Scientist: The target is the ethanolamine utilization protein EutQ: METILTGTLTKAGSIHKVVGGYVGLPPMNEPGTVAAIGDSLHNPEGSVMSAGFFELKASEPLVYTYTYDEMKVVIKGEFILTDQATGEVTHAKERDVLFFPKGTTVKFETPEYGLGFFTGERSFAP

The starting nanobody, numbered sequentially rather than by an antibody scheme, is: QVQLQESGGGLVQPGGSLRLSCAASGFTLRYHVMSWVRQAPGEGREWVSDIEGLEGNTFYADSVKGRFTIARDNVKNTLYLLMDSLKSDDTAVYYCARKVFLDTNGDEAFDHWGQGTQVTVSS

Predicted starting complex, target first:
Amino acid sequence: METILTGTLTKAGSIHKVVGGYVGLPPMNEPGTVAAIGDSLHNPEGSVMSAGFFELKASEPLVYTYTYDEMKVVIKGEFILTDQATGEVTHAKERDVLFFPKGTTVKFETPEYGLGFFTGERSFAP
Amino acid sequence: QVQLQESGGGLVQPGGSLRLSCAASGFTLRYHVMSWVRQAPGEGREWVSDIEGLEGNTFYADSVKGRFTIARDNVKNTLYLLMDSLKSDDTAVYYCARKVFLDTNGDEAFDHWGQGTQVTVSS
Repeated sequence: METILTGTLTKAGSIHKVVGGYVGLPPMNEPGTVAAIGDSLHNPEGSVMSAGFFELKASEPLVYTYTYDEMKVVIKGEFILTDQATGEVTHAKERDVLFFPKGTTVKFETPEYGLGFFTGERSFAP
Repeated sequence: QVQLQESGGGLVQPGGSLRLSCAASGFTLRYHVMSWVRQAPGEGREWVSDIEGLEGNTFYADSVKGRFTIARDNVKNTLYLLMDSLKSDDTAVYYCARKVFLDTNGDEAFDHWGQGTQVTVSS
């Protein structure tokens, strides 16, 4: 699968903007799980900060292991998040901000729909 | 259903090379930490190598550094272990496994395992 930039990139001098960064997100192709994810922007040099969107619909849970630190804000809907090492459950709703430390394994679920914007300390992976 | 299938093992002389493959189905490799783990006859399992999901950073056990290379092909959804300068003590069954807990290399770190492929290094 060839990596595709999500949305339309425009530049106005030094400012970069992606129009529609959450529209048409590529599916993660996890059978049983209706999840999509895509990076929109990153800092051009060093690639130590990458940002994008994560979308989840009611389906089988997604289990994900963070090899980097990530912040996420819930843009729409909600997530049910389980720390797989501890069993602790966090409910996140619209405008909640989350921190996922490097090394955390998280189970993502939603009763209906969840959309998050994230930024992670990692290389761009459109 | 998550499945992992190793291939490419065989008999090789010391100093030789092999490429192991692990075909993955039921999930997308690039979103997961993947590992090679080996088990010599009569021994416990020994972690060999990891590749991280998105960034693709690689990690190796000291016993194989400089000789083995972990790689993946996201189009074919296949993990590889390229083994060079093979020694008799590399003789083992090699498993690919999906790693879910990063703070350990014990069996509990992995949620899915392949069936294994035999590598025999013999003069």

Colleague: Every structure and outcome here comes from a prediction model, not from a measurement.

Scientist: What do p.Thr28Ile in the binder's CDR1 and p.Leu54Phe in CDR2 do together?

Colleague: Predicted binding is essentially unchanged, so the starting design remains the incumbent, our best so far. Isoleucine lacks threonine's hydroxyl and gives up a hydrogen bond to the backbone of target Met28. Phenylalanine rests against target Tyr68, Arg122 and Ala125, as leucine does. Elsewhere, binder Leu102 leaves target Thr67, while binder Val2 meets target Pro31 and binder Arg98 forms a salt bridge with target Glu30. Gains and losses may cancel.

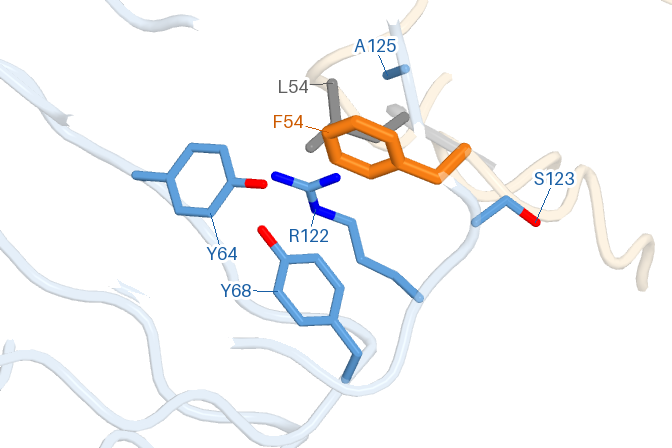
The p.Leu54Phe edit, with the old side chain gray, the new one orange, and target residues including Tyr68, Arg122 and Ala125 blue. Each close-up shows one of several predicted models, with close polar atoms joined by dashes; some don't hold up in repeat predictions, and the text doesn't count them.

Scientist: How about p.Tyr31Met in CDR1 with p.Phe101Met in CDR3?

Colleague: That mutant scores far below the incumbent. Before the edits, binder Tyr31 lies against target Met28 and Ile37, and binder Phe101 against target Gln84, Ala85 and Thr105. Afterwards the binder cannot be placed reliably, so there are no new contacts to interpret. Flexible methionines may be poor substitutes for flat, rigid rings, but the two effects cannot be separated.

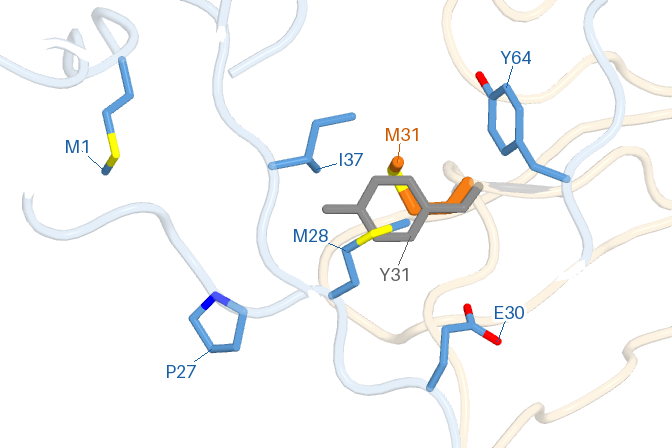
The p.Tyr31Met edit, with target Met28, Ile37 and Tyr64.

Scientist: And p.Tyr31Phe with p.Phe101Leu at those same positions?

Colleague: Predicted affinity is lower. Binder Phe31 keeps tyrosine's contacts with target Met28 and Ile37, but Leu101 finds no lasting partner, although its neighbour Leu102 picks up target Gly103. Losing the ring at 101 is a plausible cause, though the missing hydroxyl at 31 could also matter.

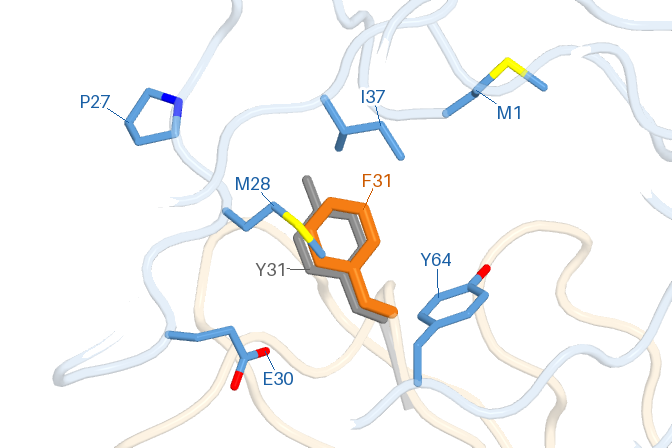
The p.Tyr31Phe edit, with target Met28, Glu30 and Ile37.

Scientist: What happens with p.Phe101Gly alone?

Colleague: Predicted binding is reduced. Where phenylalanine covers target Gln84, Ala85 and Thr105, glycine only grazes target Thr65 and Thr105. Contacts gained elsewhere, including the salt bridge from binder Arg98 to target Glu30, do not compensate. This isolates position 101 and suggests that the patch needs a broad side chain to cover it.

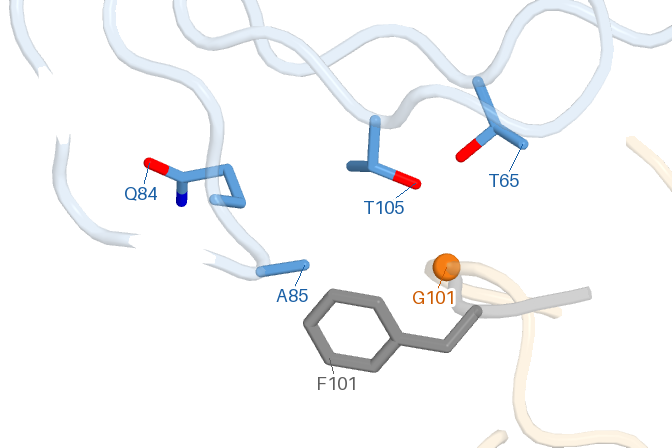
The p.Phe101Gly edit, with target Thr65, Gln84, Ala85 and Thr105.

Scientist: What about p.Glu55Asn in CDR2 with p.Val100His in CDR3?

Colleague: This mutant is expected to be a much weaker binder. Binder Glu55 touches target Arg122 and hydrogen-bonds to target Ser123, whereas Asn55 bonds to target Thr67 in a shifted pose. The backbone hydrogen bonds from binder Val100 to target Thr65 and Thr105 disappear with histidine, and binder Phe101 and Leu102 lose some packing. Beta-branched valine may hold the loop in a shape suited to those bonds, but either edit could drive the shift.

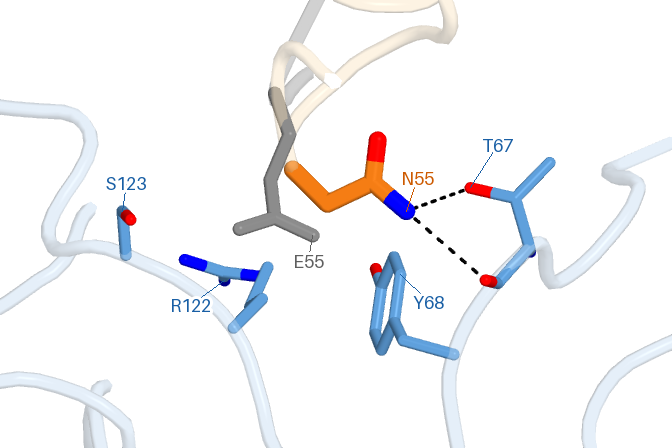
The p.Glu55Asn edit, with target Thr67, Tyr68, Arg122 and Ser123.

Scientist: How does p.Gly53Gln in CDR2 fare with p.Lys99Arg in CDR3?

Colleague: Predicted binding is improved, and this mutant becomes the incumbent. Glycine has no stable contact, but glutamine reaches target Tyr64 and Thr67, nestling against both and hydrogen-bonding to them and to the backbone of target Thr65. Its amide can donate and accept hydrogen bonds, which suits this hydroxyl-rich stretch. Binder residue 99 only skims target Thr65 either way, and binder Leu54 loses target Tyr68. The contacts point toward glutamine, though neither edit is tested alone.

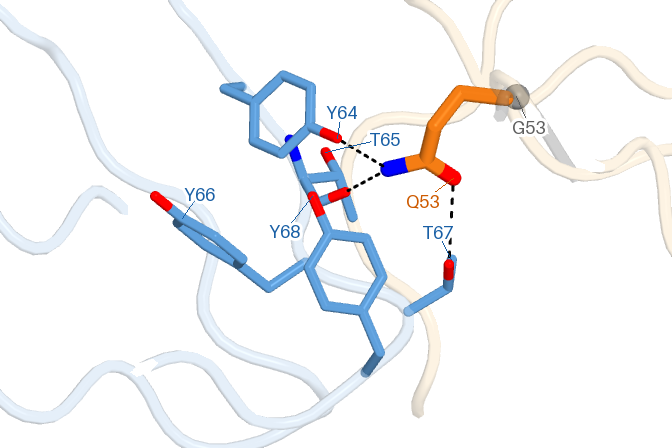
The p.Gly53Gln edit, with target Tyr64, Thr65 and Thr67.

Scientist: On that background, what does p.Gly26Leu in CDR1 do?

Colleague: The predicted effect is neutral, and the edit is not kept. Glycine brushes target Pro31, and leucine only brushes target Asn29 and Pro31, so its added hydrophobic surface apparently finds little to cover.

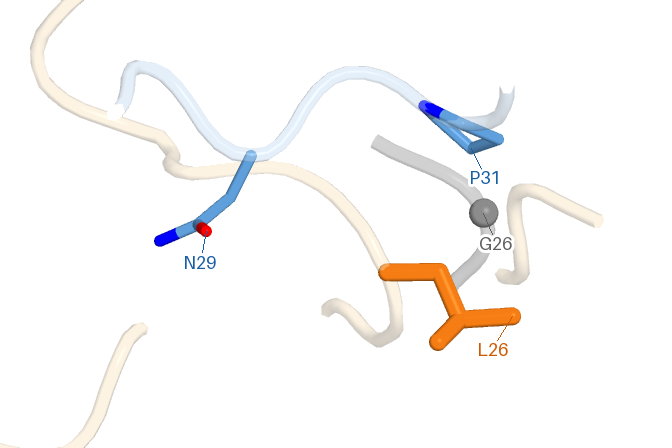
The p.Gly26Leu edit, with target Asn29 and Pro31.

Scientist: And p.Thr28His in CDR1 with p.Leu102His in CDR3?

Colleague: The pair scores below the incumbent. There, binder Thr28 hydrogen-bonds with target Met28, Asn29 and Glu30. Histidine leans on target Met1, Met28 and Asn29 but bonds only to Asn29. At binder position 102, histidine keeps target Thr65 and Thr67 but loses Gly103. The polar rings may fit less neatly, and either could be responsible.

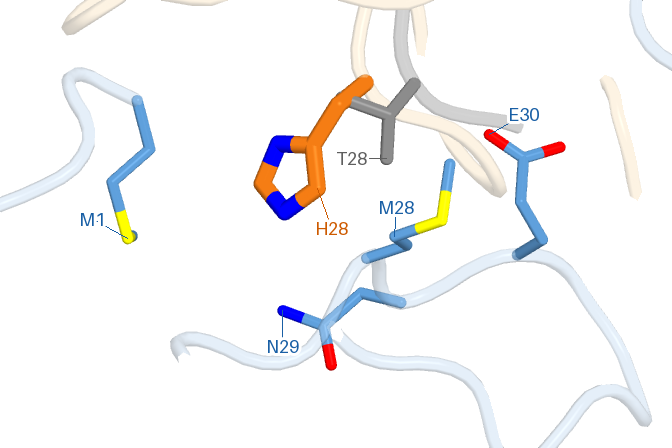
The p.Thr28His edit, with target Met1, Met28, Asn29 and Glu30.

Scientist: What comes of p.Gly26Tyr with p.Glu55Leu?

Colleague: Predicted affinity is about the same, so the incumbent stays. Binder Tyr26 settles against target Pro31, a common pairing of rings. Binder Leu55 trades glutamate's contact with target Arg122 and hydrogen bonds to Ser123 for simple packing against target Ser123 and Ala125. Either those polar contacts are worth little, or the new packing offsets their loss.

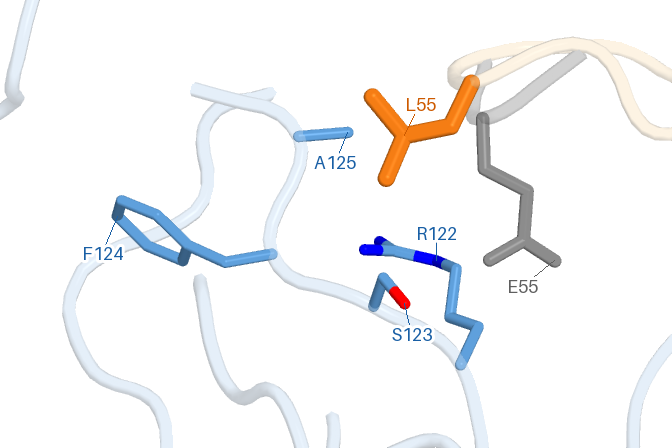
The p.Glu55Leu edit, with target Arg122, Ser123 and Ala125.

Scientist: How about p.Glu52Asp with p.Glu55Gly, both in CDR2?

Colleague: This mutant is expected to be a stronger binder, and both edits carry forward. Binder Asp52 keeps glutamate's charge and its contact with target Thr67, while Gly55 gives up target Arg122 and Ser123. Binder Leu54 exchanges target Arg122 for Ser123, and binder Gln53 loses its packing against target Tyr64 and Thr67. These changes are mostly losses and do not explain the gain. A shorter acid and a flexible glycine might let the loop sit with less strain.

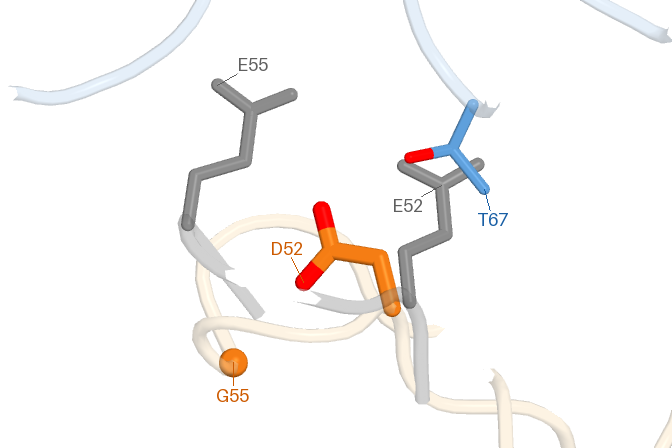
The p.Glu55Gly and p.Glu52Asp edits, with target Thr67 and the old binder laid onto the new pose.

Scientist: What do p.Thr28Trp and p.Arg30Tyr do in CDR1?

Colleague: Their predicted effect is negative. Tryptophan lies against target Met28 and Asn29 but lacks threonine's hydrogen bond to the Met28 backbone. Tyrosine retains arginine's bond to the backbone of target Ala125 and adds packing with target Met1 and Ala125. More touching surface is not enough here, perhaps because of the lost bond, the lost charge or the added bulk.

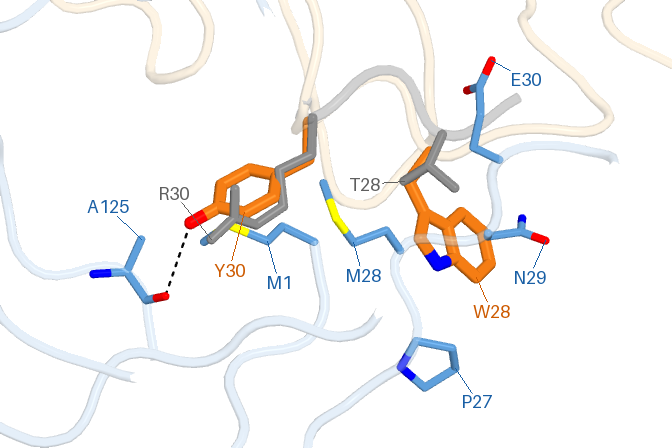
The p.Arg30Tyr and p.Thr28Trp edits, with target Met1, Met28, Asn29 and Ala125.

Scientist: And p.Phe27Tyr in CDR1 with p.Phe101Tyr in CDR3?

Colleague: That mutant scores about level with the incumbent and is not kept. Binder Tyr27 sits against target Pro31, which phenylalanine only grazes. Binder Tyr101 holds target Gln84 and Thr105 but not Ala85. This fits the idea that an aromatic ring is what matters at 101.

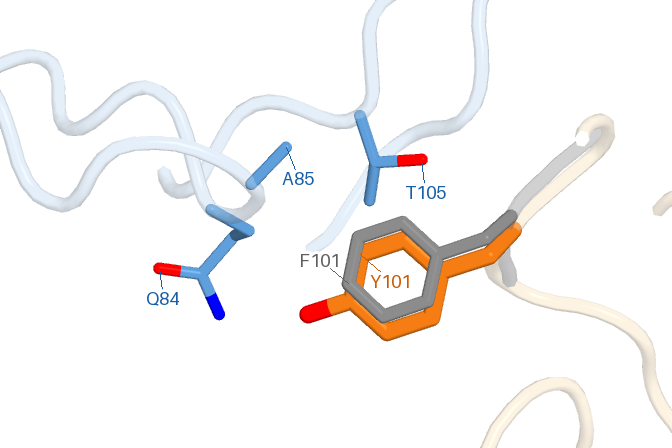
The p.Phe101Tyr edit, with target Gln84, Ala85 and Thr105.

Scientist: What about p.Gly26Ser with p.Phe27Leu?

Colleague: Predicted binding is reduced. Both positions make only glancing contact with the target's Asn29 to Pro31 stretch, before and after, so the contacts offer no explanation. The original glycine or phenylalanine may help shape CDR1.

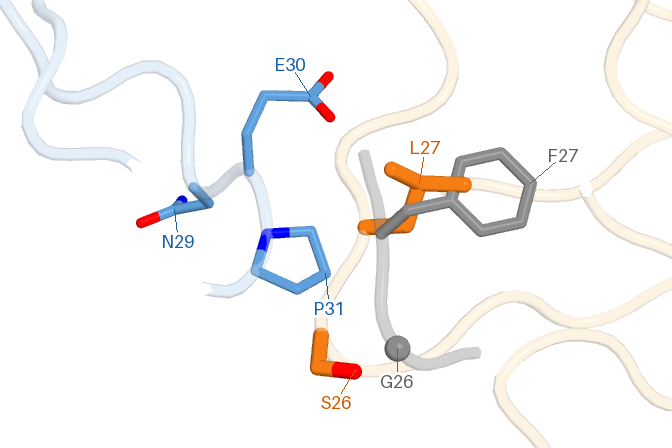
The p.Phe27Leu and p.Gly26Ser edits, with target Asn29, Glu30 and Pro31.

Scientist: How does p.Asn57Asp in CDR2 fare?

Colleague: Predicted affinity is higher, making this the incumbent. Neither side chain touches the target consistently, and binder His32 loses its hydrogen bond to target Glu30, so direct contacts do not account for it. The new negative charge might attract target Lys102 from a distance, but that is conjecture.

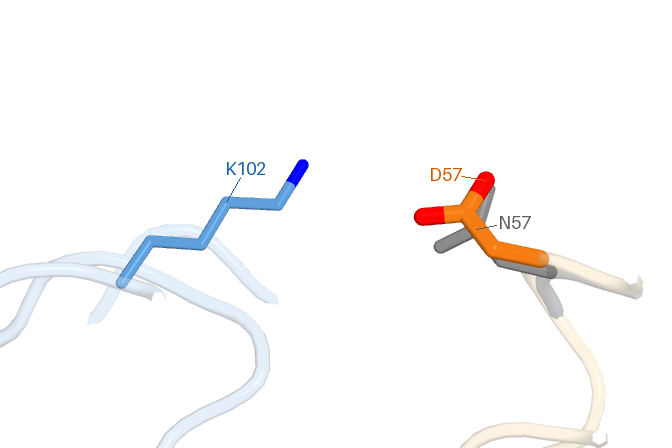
The p.Asn57Asp edit, with target Lys102.

Scientist: What does p.Tyr31Ile do in CDR1?

Colleague: Predicted binding is sharply reduced. Isoleucine keeps target Met28 but touches Tyr64 in place of Ile37. Binder Thr28 loses a hydrogen bond to target Asn29, while binder His32 regains its bond to target Glu30. This single edit suggests that a short, branched side chain cannot replace tyrosine across the target's hydrophobic Met28 and Ile37 patch.

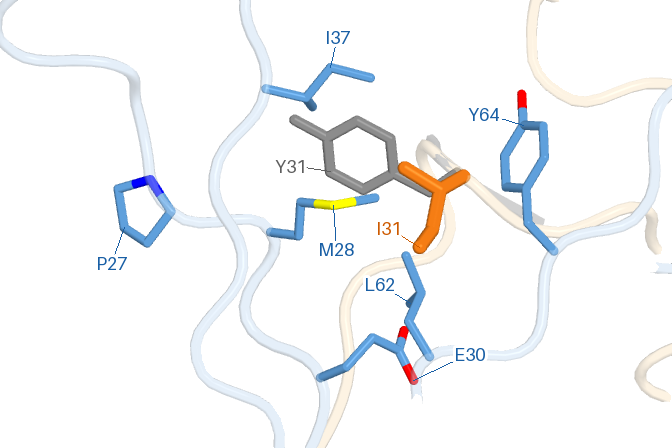
The p.Tyr31Ile edit, with target Met28, Ile37 and Tyr64.

Scientist: Which design is best overall?

Colleague: The one carrying p.Glu52Asp, p.Gly53Gln, p.Glu55Gly, p.Asn57Asp and p.Lys99Arg. Its predicted binding is greatly improved over the start, and its interface is modelled with confidence: QVQLQESGGGLVQPGGSLRLSCAASGFTLRYHVMSWVRQAPGEGREWVSDIDQLGGDTFYADSVKGRFTIARDNVKNTLYLLMDSLKSDDTAVYYCARRVFLDTNGDEAFDHWGQGTQVTVSS

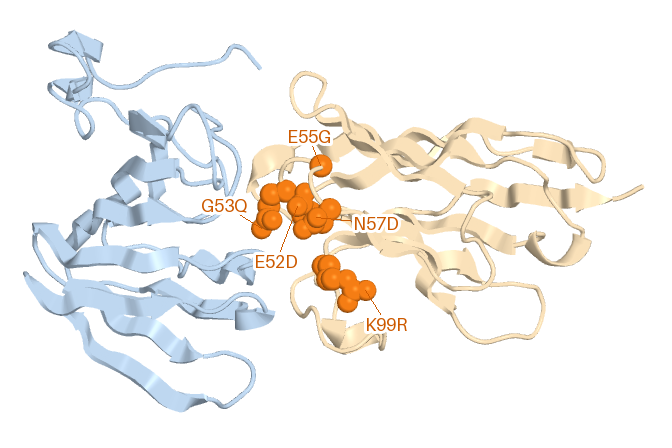
The final complex, with the target pale blue, the binder pale orange, and side chains that differ from the start as orange spheres.

Scientist: So what does this target want from a binder?

Colleague: The predictions favor aromatic anchors: tyrosine at binder position 31 against target Met28 and Ile37, and phenylalanine, or perhaps tyrosine, at 101 against target Gln84 and Thr105. Around target Thr65 and Thr67, they favor hydrogen bonds from binder Gln53 and the Val100 backbone, with Leu102 packed alongside. In the best model, binder Thr28 also bonds to target Asn29, binder Arg30 to the backbone of target Ala125, and binder Arg98 pairs with target Glu30. CDR2 does best with Asp52, Gly55 and Asp57, though only Asp57 is tested alone.

The predictions argue against nonaromatic residues at 31 or 101. Less certainly, since the evidence comes from paired edits, they disfavor rings at 28, histidine at 100 or 102, and serine at 26 combined with leucine at 27. Extra bulk at 26 or 54 shows no predicted benefit.